# Reading a nanobody interface on a Pseudomonas response regulator

The target is a response regulator from Pseudomonas, possibly a single domain of it: MREFDAVTGVPLATEPARLKVLIAEDDELLRWIAEEVVEQLGLGVVSFECADEAITYMRANPDEVSMVVTDYIMPGELDGWEFAKQVCRKWPEVPVILTTGSAGESEGNIRFLQKPWQIGELTDLIRSAVAAIQRRQQR

The starting binder is a nanobody (VHH): QVQLVESGGGLVQAGGSLRLSCAASGFSDVYAIMAWYRQAPGKEREWVAAILTILGSTKYADSVKGRFTISRDNAKNTVYLQMNSLKPEDTAVYYCYVLDDDDYWGQGTQVTVSA

In silico complex, binder last:
């Protein structure tokens, strides 16, 4: 977003870009399913096969990602839990949905989704996060 | 219980067509994902095509795009794989797959494409 009002210096932070969901998931089918859920909700999507690439993208594009959906276990140096914690620390306004094979409780800005998850469960979590983000932006 | 019954495999010459069927029962189709995988001799099982039952969306592996079509019978829990322009590289055991509360696999059906 190179759009600043050069006269006033006010950034155009409310601008029209759709909310963008970052997906980190190494399983091609699960990654595609998550992309479809995101797109059916009218949201932008970017996806990666590992957390290392996902965090690199977020560092290079610090204002583009509105929420994260990540698998817990993925190949690479970062696992999904470490990735989620870095997101919460560096981008505290960005909610994280963490998918895991173990039962877990939501903790801070990280919400757990137990596998096997259904499309409806993921949809409901994303929709809830979008509503919260949109309320903040309209204030 | 989930049961998957595959049919339609066989021997076909390159350039030919086959239609695989998978009759699935014992799961809720509201949130199910139905797919085909294949495994060639000496290779790992690979995903071929999938359909999301509630959304109707389909996805294909790059190796089969434009040649294969996955579809579903709305009245029956049956998924099909129409395979056109078959190549010897498509020779494999094809497995029906359903993801619901767990993942389930069919017995497999052999597809053999001769030059």
């Amino acid at each position: 977003m190179r759009e600043f009002d050069a006269v006033t210096g006010v950034p155009l932070a409310t601008e029209p870009a759709r909310l963008k969901v970052l997906i980190a998931e190494d399983d091609e089918l699960l990654r595609w399913i998550a992309e479809e859920v995101v797109e059916q909700l009218g949201l932008g999507v970017v996806s990666f096969e590992c957390a290392d690439e996902a965090i690199t993208y977020m560092r290079a594009n610090p204002d583009e990602v509105s929420m994260v959906v990540t698998d817990y276990i993925m190949p690479g140096e970062l696992d999904g839990w470490e990735f989620a914690k870095q997101v919460c620390r560096k981008w505290p306004e960005v909610p994280v949905i963490l998918t895991t094979g173990s039962a877990g409780e939501s903790e801070g800005n990280i919400r757990f989704l137990q596998k096997p998850w259904q499309i409806g469960e993921l949809t409901d979590l994303i929709r809830s996060a979008v509503a919260a983000i949109q309320r903040r932006q309209q204030r | 219980q989930v049961q998957l019954v595959e049919s339609g495999g066989g021997l076909v010459q390159a350039g030919g067509s086959l239609r695989l069927s998978c009759a699935a029962s014992g799961f809720s189709d509201v949130y199910a994902i139905m797919a085909w995988y294949r495994q060639a001799p000496g290779k790992e099982r690979e995903w071929v095509a999938a359909i999301l039952t509630i959304l109707g969306s389909t996805k294909y592996a790059d190796s089969v795009k434009g040649r294969f079509t996955i579809s579903r019978d709305n009245a029956k829990n049956t998924v099909y794989l129409q395979m056109n322009s078959l190549k010897p590289e498509d020779t494999a055991v094809y497995y029906c797959y359903v993801l619901d509360d767990d993942d389930y696999w069919g017995q497999g059906t052999q597809v053999t494409v001769s030059a």

The target's site is mostly helical, comprising E28, L29, L30, W32, I33, E36, V37, Q40, I119 and T123, with P116, W117 and Q118 in a loop. The binder approaches it mainly with CDR1, CDR2 and framework residue W47. Numbering runs sequentially along each chain and follows no antibody scheme. Every structure and effect described here comes from computer prediction, and none is measured.

## 1. Position 31

What does Y to F at binder position 31 do? Predicted affinity is about the same. Both rings lie against target I119 and G120, so the hydroxyl of this CDR1 tyrosine seems to add little. The starting design remains the running best.

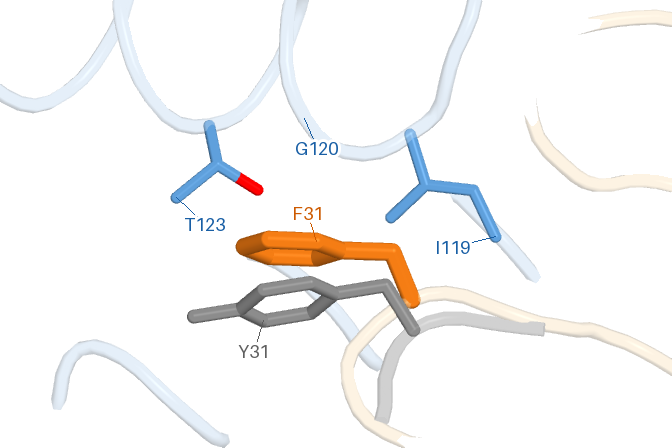
Y to F at position 31 near target I119, G120 and T123, with the old binder laid onto the new pose, the old side chain gray, the new one orange and target residues blue. Each close-up shows one of several predicted models, with close polar atoms joined by dashes; a bond that most other predictions lack is treated as absent in the text.

## 2. Positions 59 and 101

How does the binder fare with K to I at position 59 and D to L at position 101? It is a poorer predicted binder, and both substitutions are dropped. Binder K59, in CDR2, rests on target W32, while D101, in CDR3, grazes target P116. The variant has no reliable pose, so we cannot say what the hydrophobic replacements touch or which is responsible.

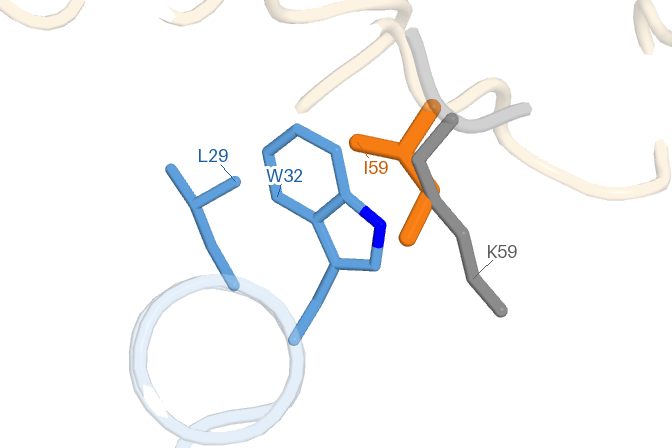
K to I at position 59, with target L29 and W32.

## 3. Position 33

What follows from I to M at binder position 33, in CDR1? Predicted affinity is higher, and this becomes the running best. The isoleucine touches target I33, and the methionine reaches target L29 as well. A longer, flexible, unbranched chain plausibly fits this hydrophobic patch better. Nearby, binder A50 takes up contact with target W32 as binder S57 lets go of it.

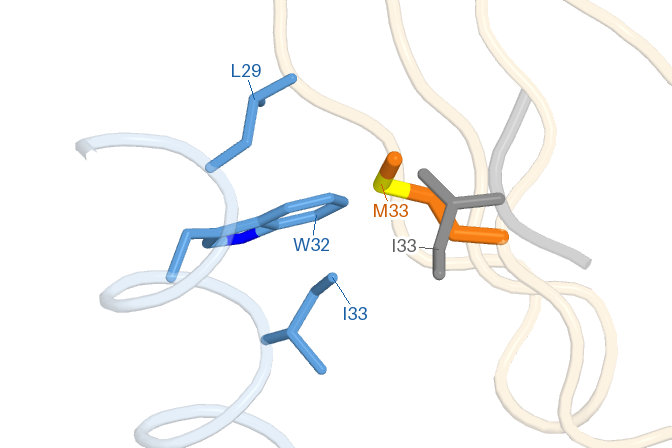
I to M at position 33, with target L29, W32 and I33.

## 4. Positions 32 and 99

Suppose we make A to G at position 32 and L to V at position 99? Predicted affinity falls, so neither is kept. Binder position 32, in CDR1, skims target I119 either way. In CDR3, L99 brushes target L30, I33 and P116, but the shorter valine makes no lasting contact. Binder A50 also loses target W32. Trimming both side chains may loosen the fit, though their effects cannot be separated.

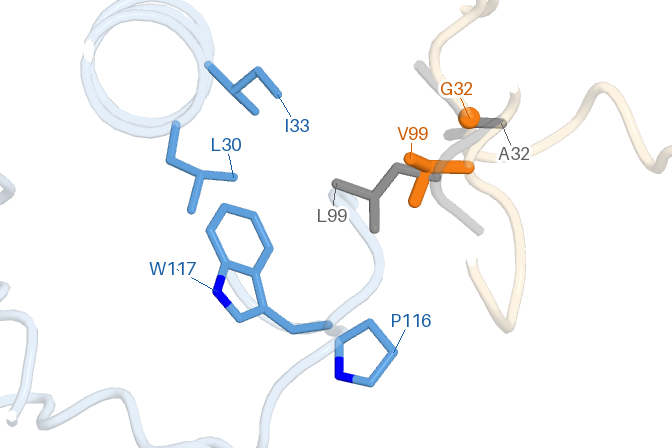
L to V at position 99 and A to G at position 32, with target L30, I33, P116 and W117.

## 5. Positions 31 and 58

What about Y to I at position 31 with T to H at position 58? The pair makes a poorer predicted binder and is set aside. Isoleucine fails to hold the tyrosine's contact with target I119 and G120. Binder position 58, in CDR2, stays at the fringe of target W32. The lost contact is the visible change, but either substitution could be responsible.

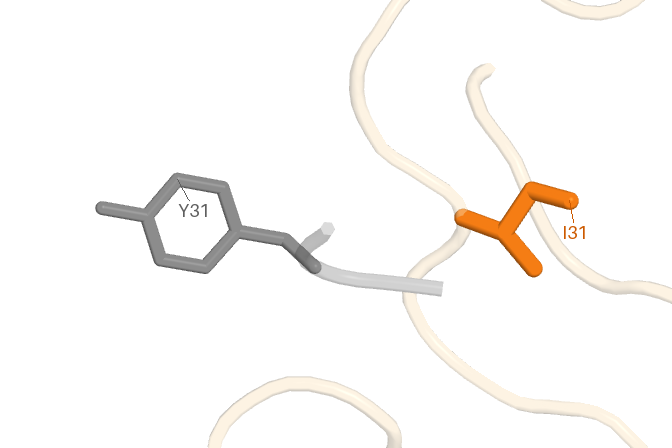
Y to I at position 31, with the old binder laid onto the new pose and no target residue close enough to draw.

## 6. Positions 29 and 59

Where do D to T at position 29 and K to W at position 59 take us? Predicted affinity is far lower, and the running best stands. In that design, binder D29 in CDR1 hydrogen-bonds to target Q118, while K59 lies against target W32 and forms a salt bridge with target E28. Tryptophan cannot supply that charge pairing, but with two substitutions and no trustworthy pose, the cause remains uncertain.

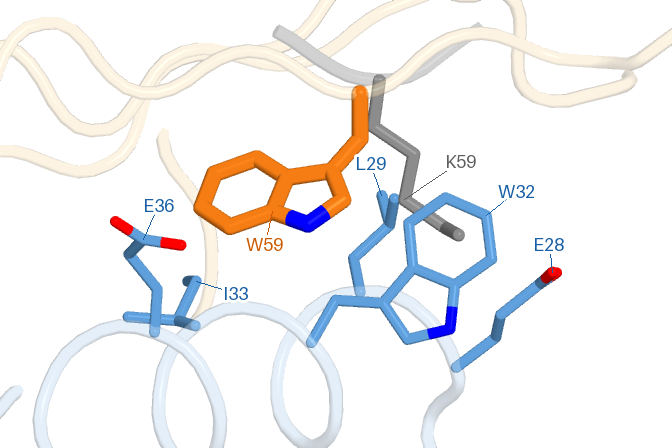
K to W at position 59, with target E28, L29, W32, I33 and E36.

## 7. Positions 31 and 52

What happens with Y to F at position 31 and L to F at position 52? The result is a poorer predicted binder, which is discarded. In CDR2, L52 sits on target W32 and E36, and the phenylalanine adds target I33 and I119. Binder F31, meanwhile, loses its hold on target I119 and G120. The larger ring at 52 may disturb the surrounding fit.

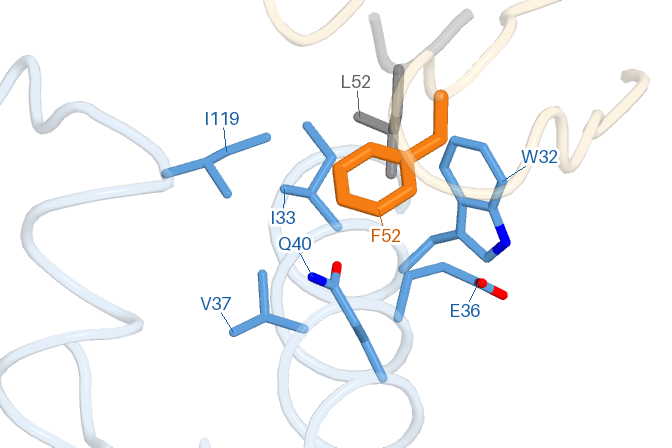
L to F at position 52, with target W32, I33, E36, V37, Q40 and I119.

## 8. Positions 55 and 100

And L to Y at position 55 with D to H at position 100? This is a better predicted binder, and both substitutions enter the running best. Binder position 55, in CDR2, lies on target E36 and Q40 before and after. Position 100, in CDR3, only grazes target W117 and Q118. A broad ring might cover the helix better, or removing an acid might suit this acidic target, but the unchanged contacts do not decide it.

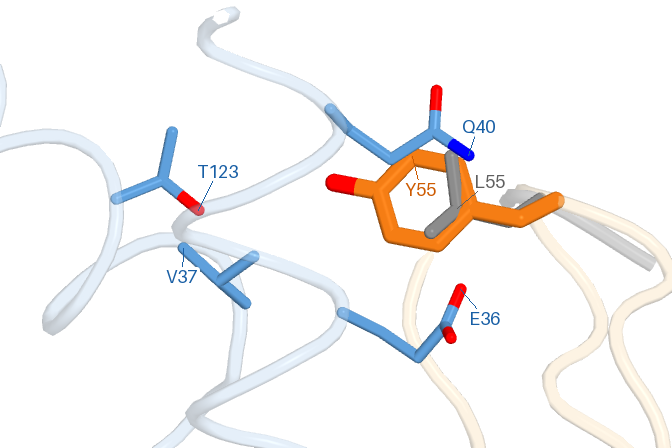
L to Y at position 55, with target E36, V37, Q40 and T123.

## 9. Position 55

What does Y to F at position 55 change? Predicted affinity holds about level, so the tyrosine stays. Phenylalanine keeps target E36 and Q40 and adds V37, while binder A50 loses touch with target L29. The hydroxyl appears dispensable.

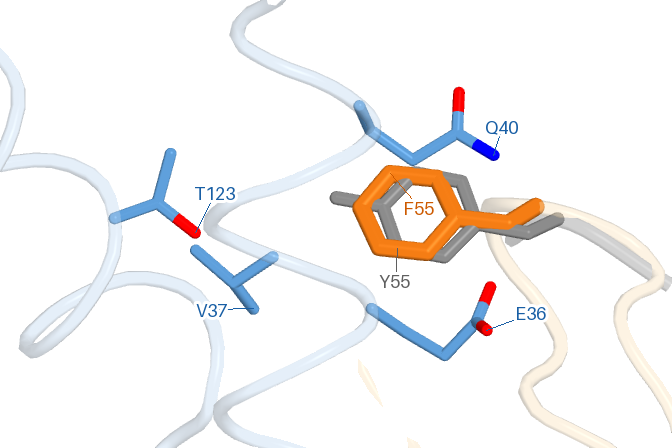
Y to F at position 55, with target E36, V37, Q40 and T123.

## 10. Position 57

How does S to D at position 57, in CDR2, play out? Predicted affinity drops, and the serine is retained. Binder S57 hydrogen-bonds to target E36. Aspartate still lies against that glutamate, but brings a negative charge in place of the hydrogen bond. Repulsion and the lost bond are the likely costs.

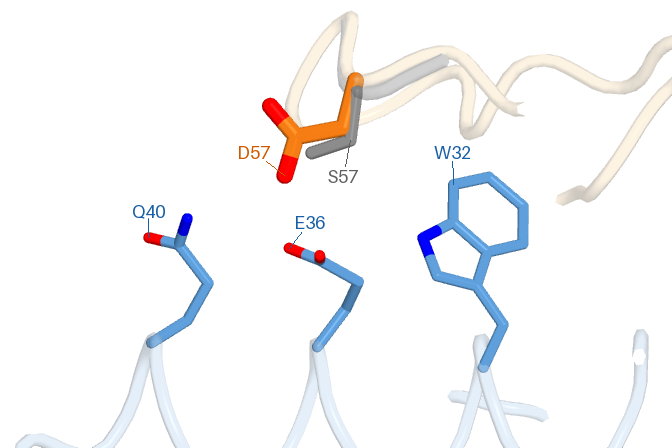
S to D at position 57, with target W32, E36 and Q40.

## 11. Position 52

What does L to F at position 52 do alone? It gives a far poorer predicted binder, so leucine remains. Here binder L52 nestles against target W32, I33 and E36. Phenylalanine gives up target I33 and extends to Q40 and I119, and binder A50 loses target L29. As in step 7, a wider reach comes with lower predicted affinity, suggesting that the ring fits this space badly.

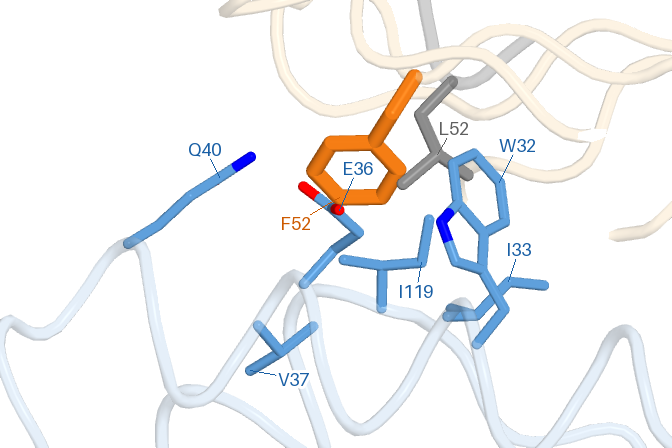
L to F at position 52, with target W32, I33, E36, V37, Q40 and I119.

## 12. Positions 31 and 55

What comes of Y to G at position 31 with Y to F at position 55? Predicted affinity is essentially unchanged, as is the running best. Glycine gives up target G120 and only skims I119, while binder F55 touches target E36, V37, Q40 and I119. Either the ring at 31 contributes little, or F55 compensates for its absence.

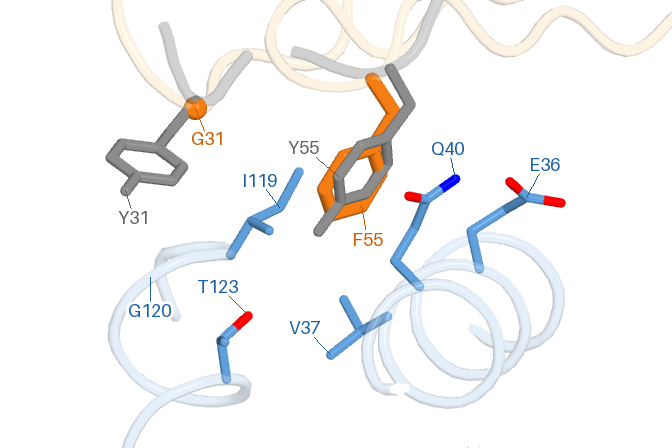
Y to F at position 55 and Y to G at position 31, with target E36, V37, Q40, I119, G120 and T123.

## 13. Positions 31 and 55

And Y to P at position 31, again with Y to F at position 55? Predicted affinity is lower, and neither is carried forward. Binder P31 has no stable target contact, while F55 covers target E36, V37 and Q40. Since F55 alone is neutral, proline is the likely cause. Glycine is tolerated alongside F55, so backbone restriction in CDR1 may matter more than the missing ring.

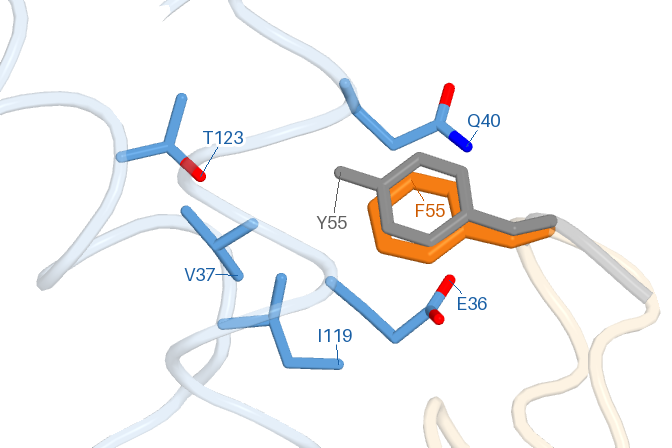
Y to F at position 55, with target E36, V37, Q40, I119 and T123.

## 14. Position 50

What is the effect of A to I at position 50, in CDR2? The variant is a far poorer predicted binder, and alanine stays. Both side chains touch target L29 and W32, but with isoleucine, binder W47 loses target L29 and binder S57 picks up target W32. The branched chain probably wedges into a tight spot and shifts its neighbours.

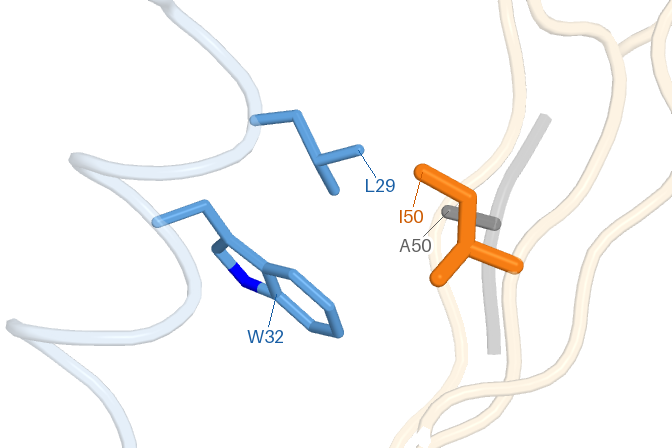
A to I at position 50, with target L29 and W32.

## 15. Positions 55 and 59

How about Y to D at position 55 and K to R at position 59? Predicted affinity falls sharply, and both are rejected. Binder D55 hydrogen-bonds to target Q40, but replaces the ring with a negative charge beside target E36. Binder R59 keeps target W32 and the E28 salt bridge, adding another to target E35. Binder S57 loses its hydrogen bond to target E36, and A50 loses target L29. Repulsion at 55 is a plausible cause, though arginine is not tested alone.

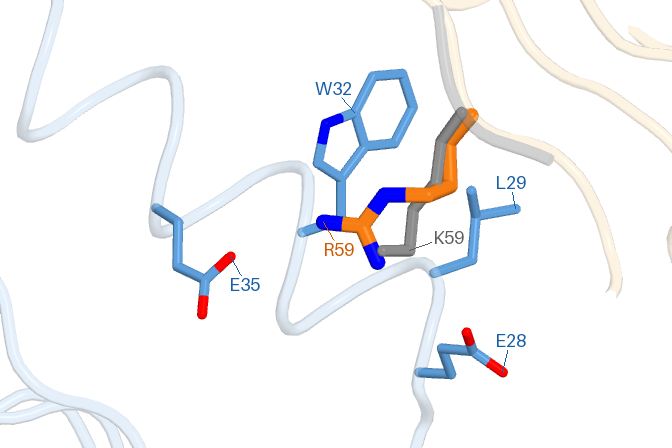
K to R at position 59, with target E28, L29, W32 and E35.

## 16. Positions 31 and 103

What do Y to F at position 31 and D to E at position 103 bring? They make a better predicted binder, which becomes the running best. Binder F31 no longer holds the contact with target I119 and G120, and position 103, in CDR3, has no lasting target contact before or after. The contacts do not explain the gain, and neither substitution can take sole credit.

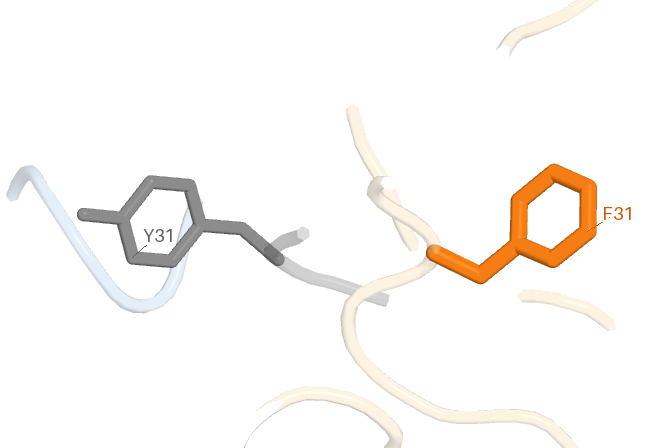
Y to F at position 31, with the old binder laid onto the new pose and no target residue near enough to show.

## What the predictions favor

The overall best design carries F31, M33, Y55, H100 and E103: QVQLVESGGGLVQAGGSLRLSCAASGFSDVFAMMAWYRQAPGKEREWVAAILTIYGSTKYADSVKGRFTISRDNAKNTVYLQMNSLKPEDTAVYYCYVLHDDEYWGQGTQVTVSA

It is a far better predicted binder than the start, with a confidently modelled interface.

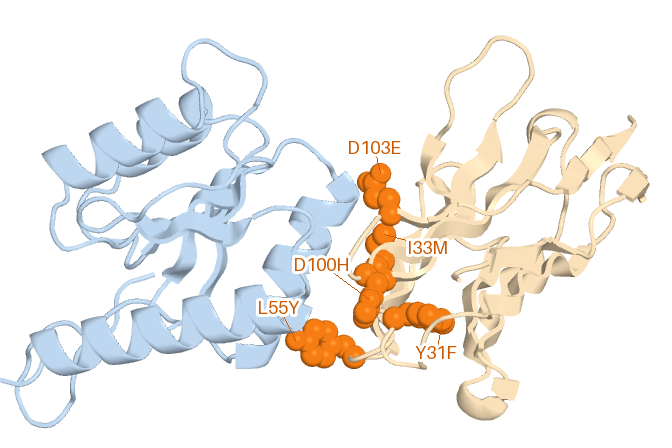
The final complex, with the target pale blue, the binder pale orange and side chains that differ from the start as orange spheres.

The predictions favor a close hydrophobic fit around target L29, W32 and I33. That means flexible methionine at binder position 33, small alanine at 50 and leucine at 52, with framework Y37 and W47 against target L29.

Around this patch, they favor a neutral hydrogen-bond donor at binder position 57 for target E36, and either tyrosine or phenylalanine at 55 over target E36 and Q40. Binder K59 suits target E28 and W32, although its substitutions are only tested in pairs. Binder D101 touches target Q118 at the edge, while position 31 needs no steady contact.

The changes to avoid are extra bulk at binder positions 50 and 52, negative charge beside target E36 and, probably, proline at binder position 31.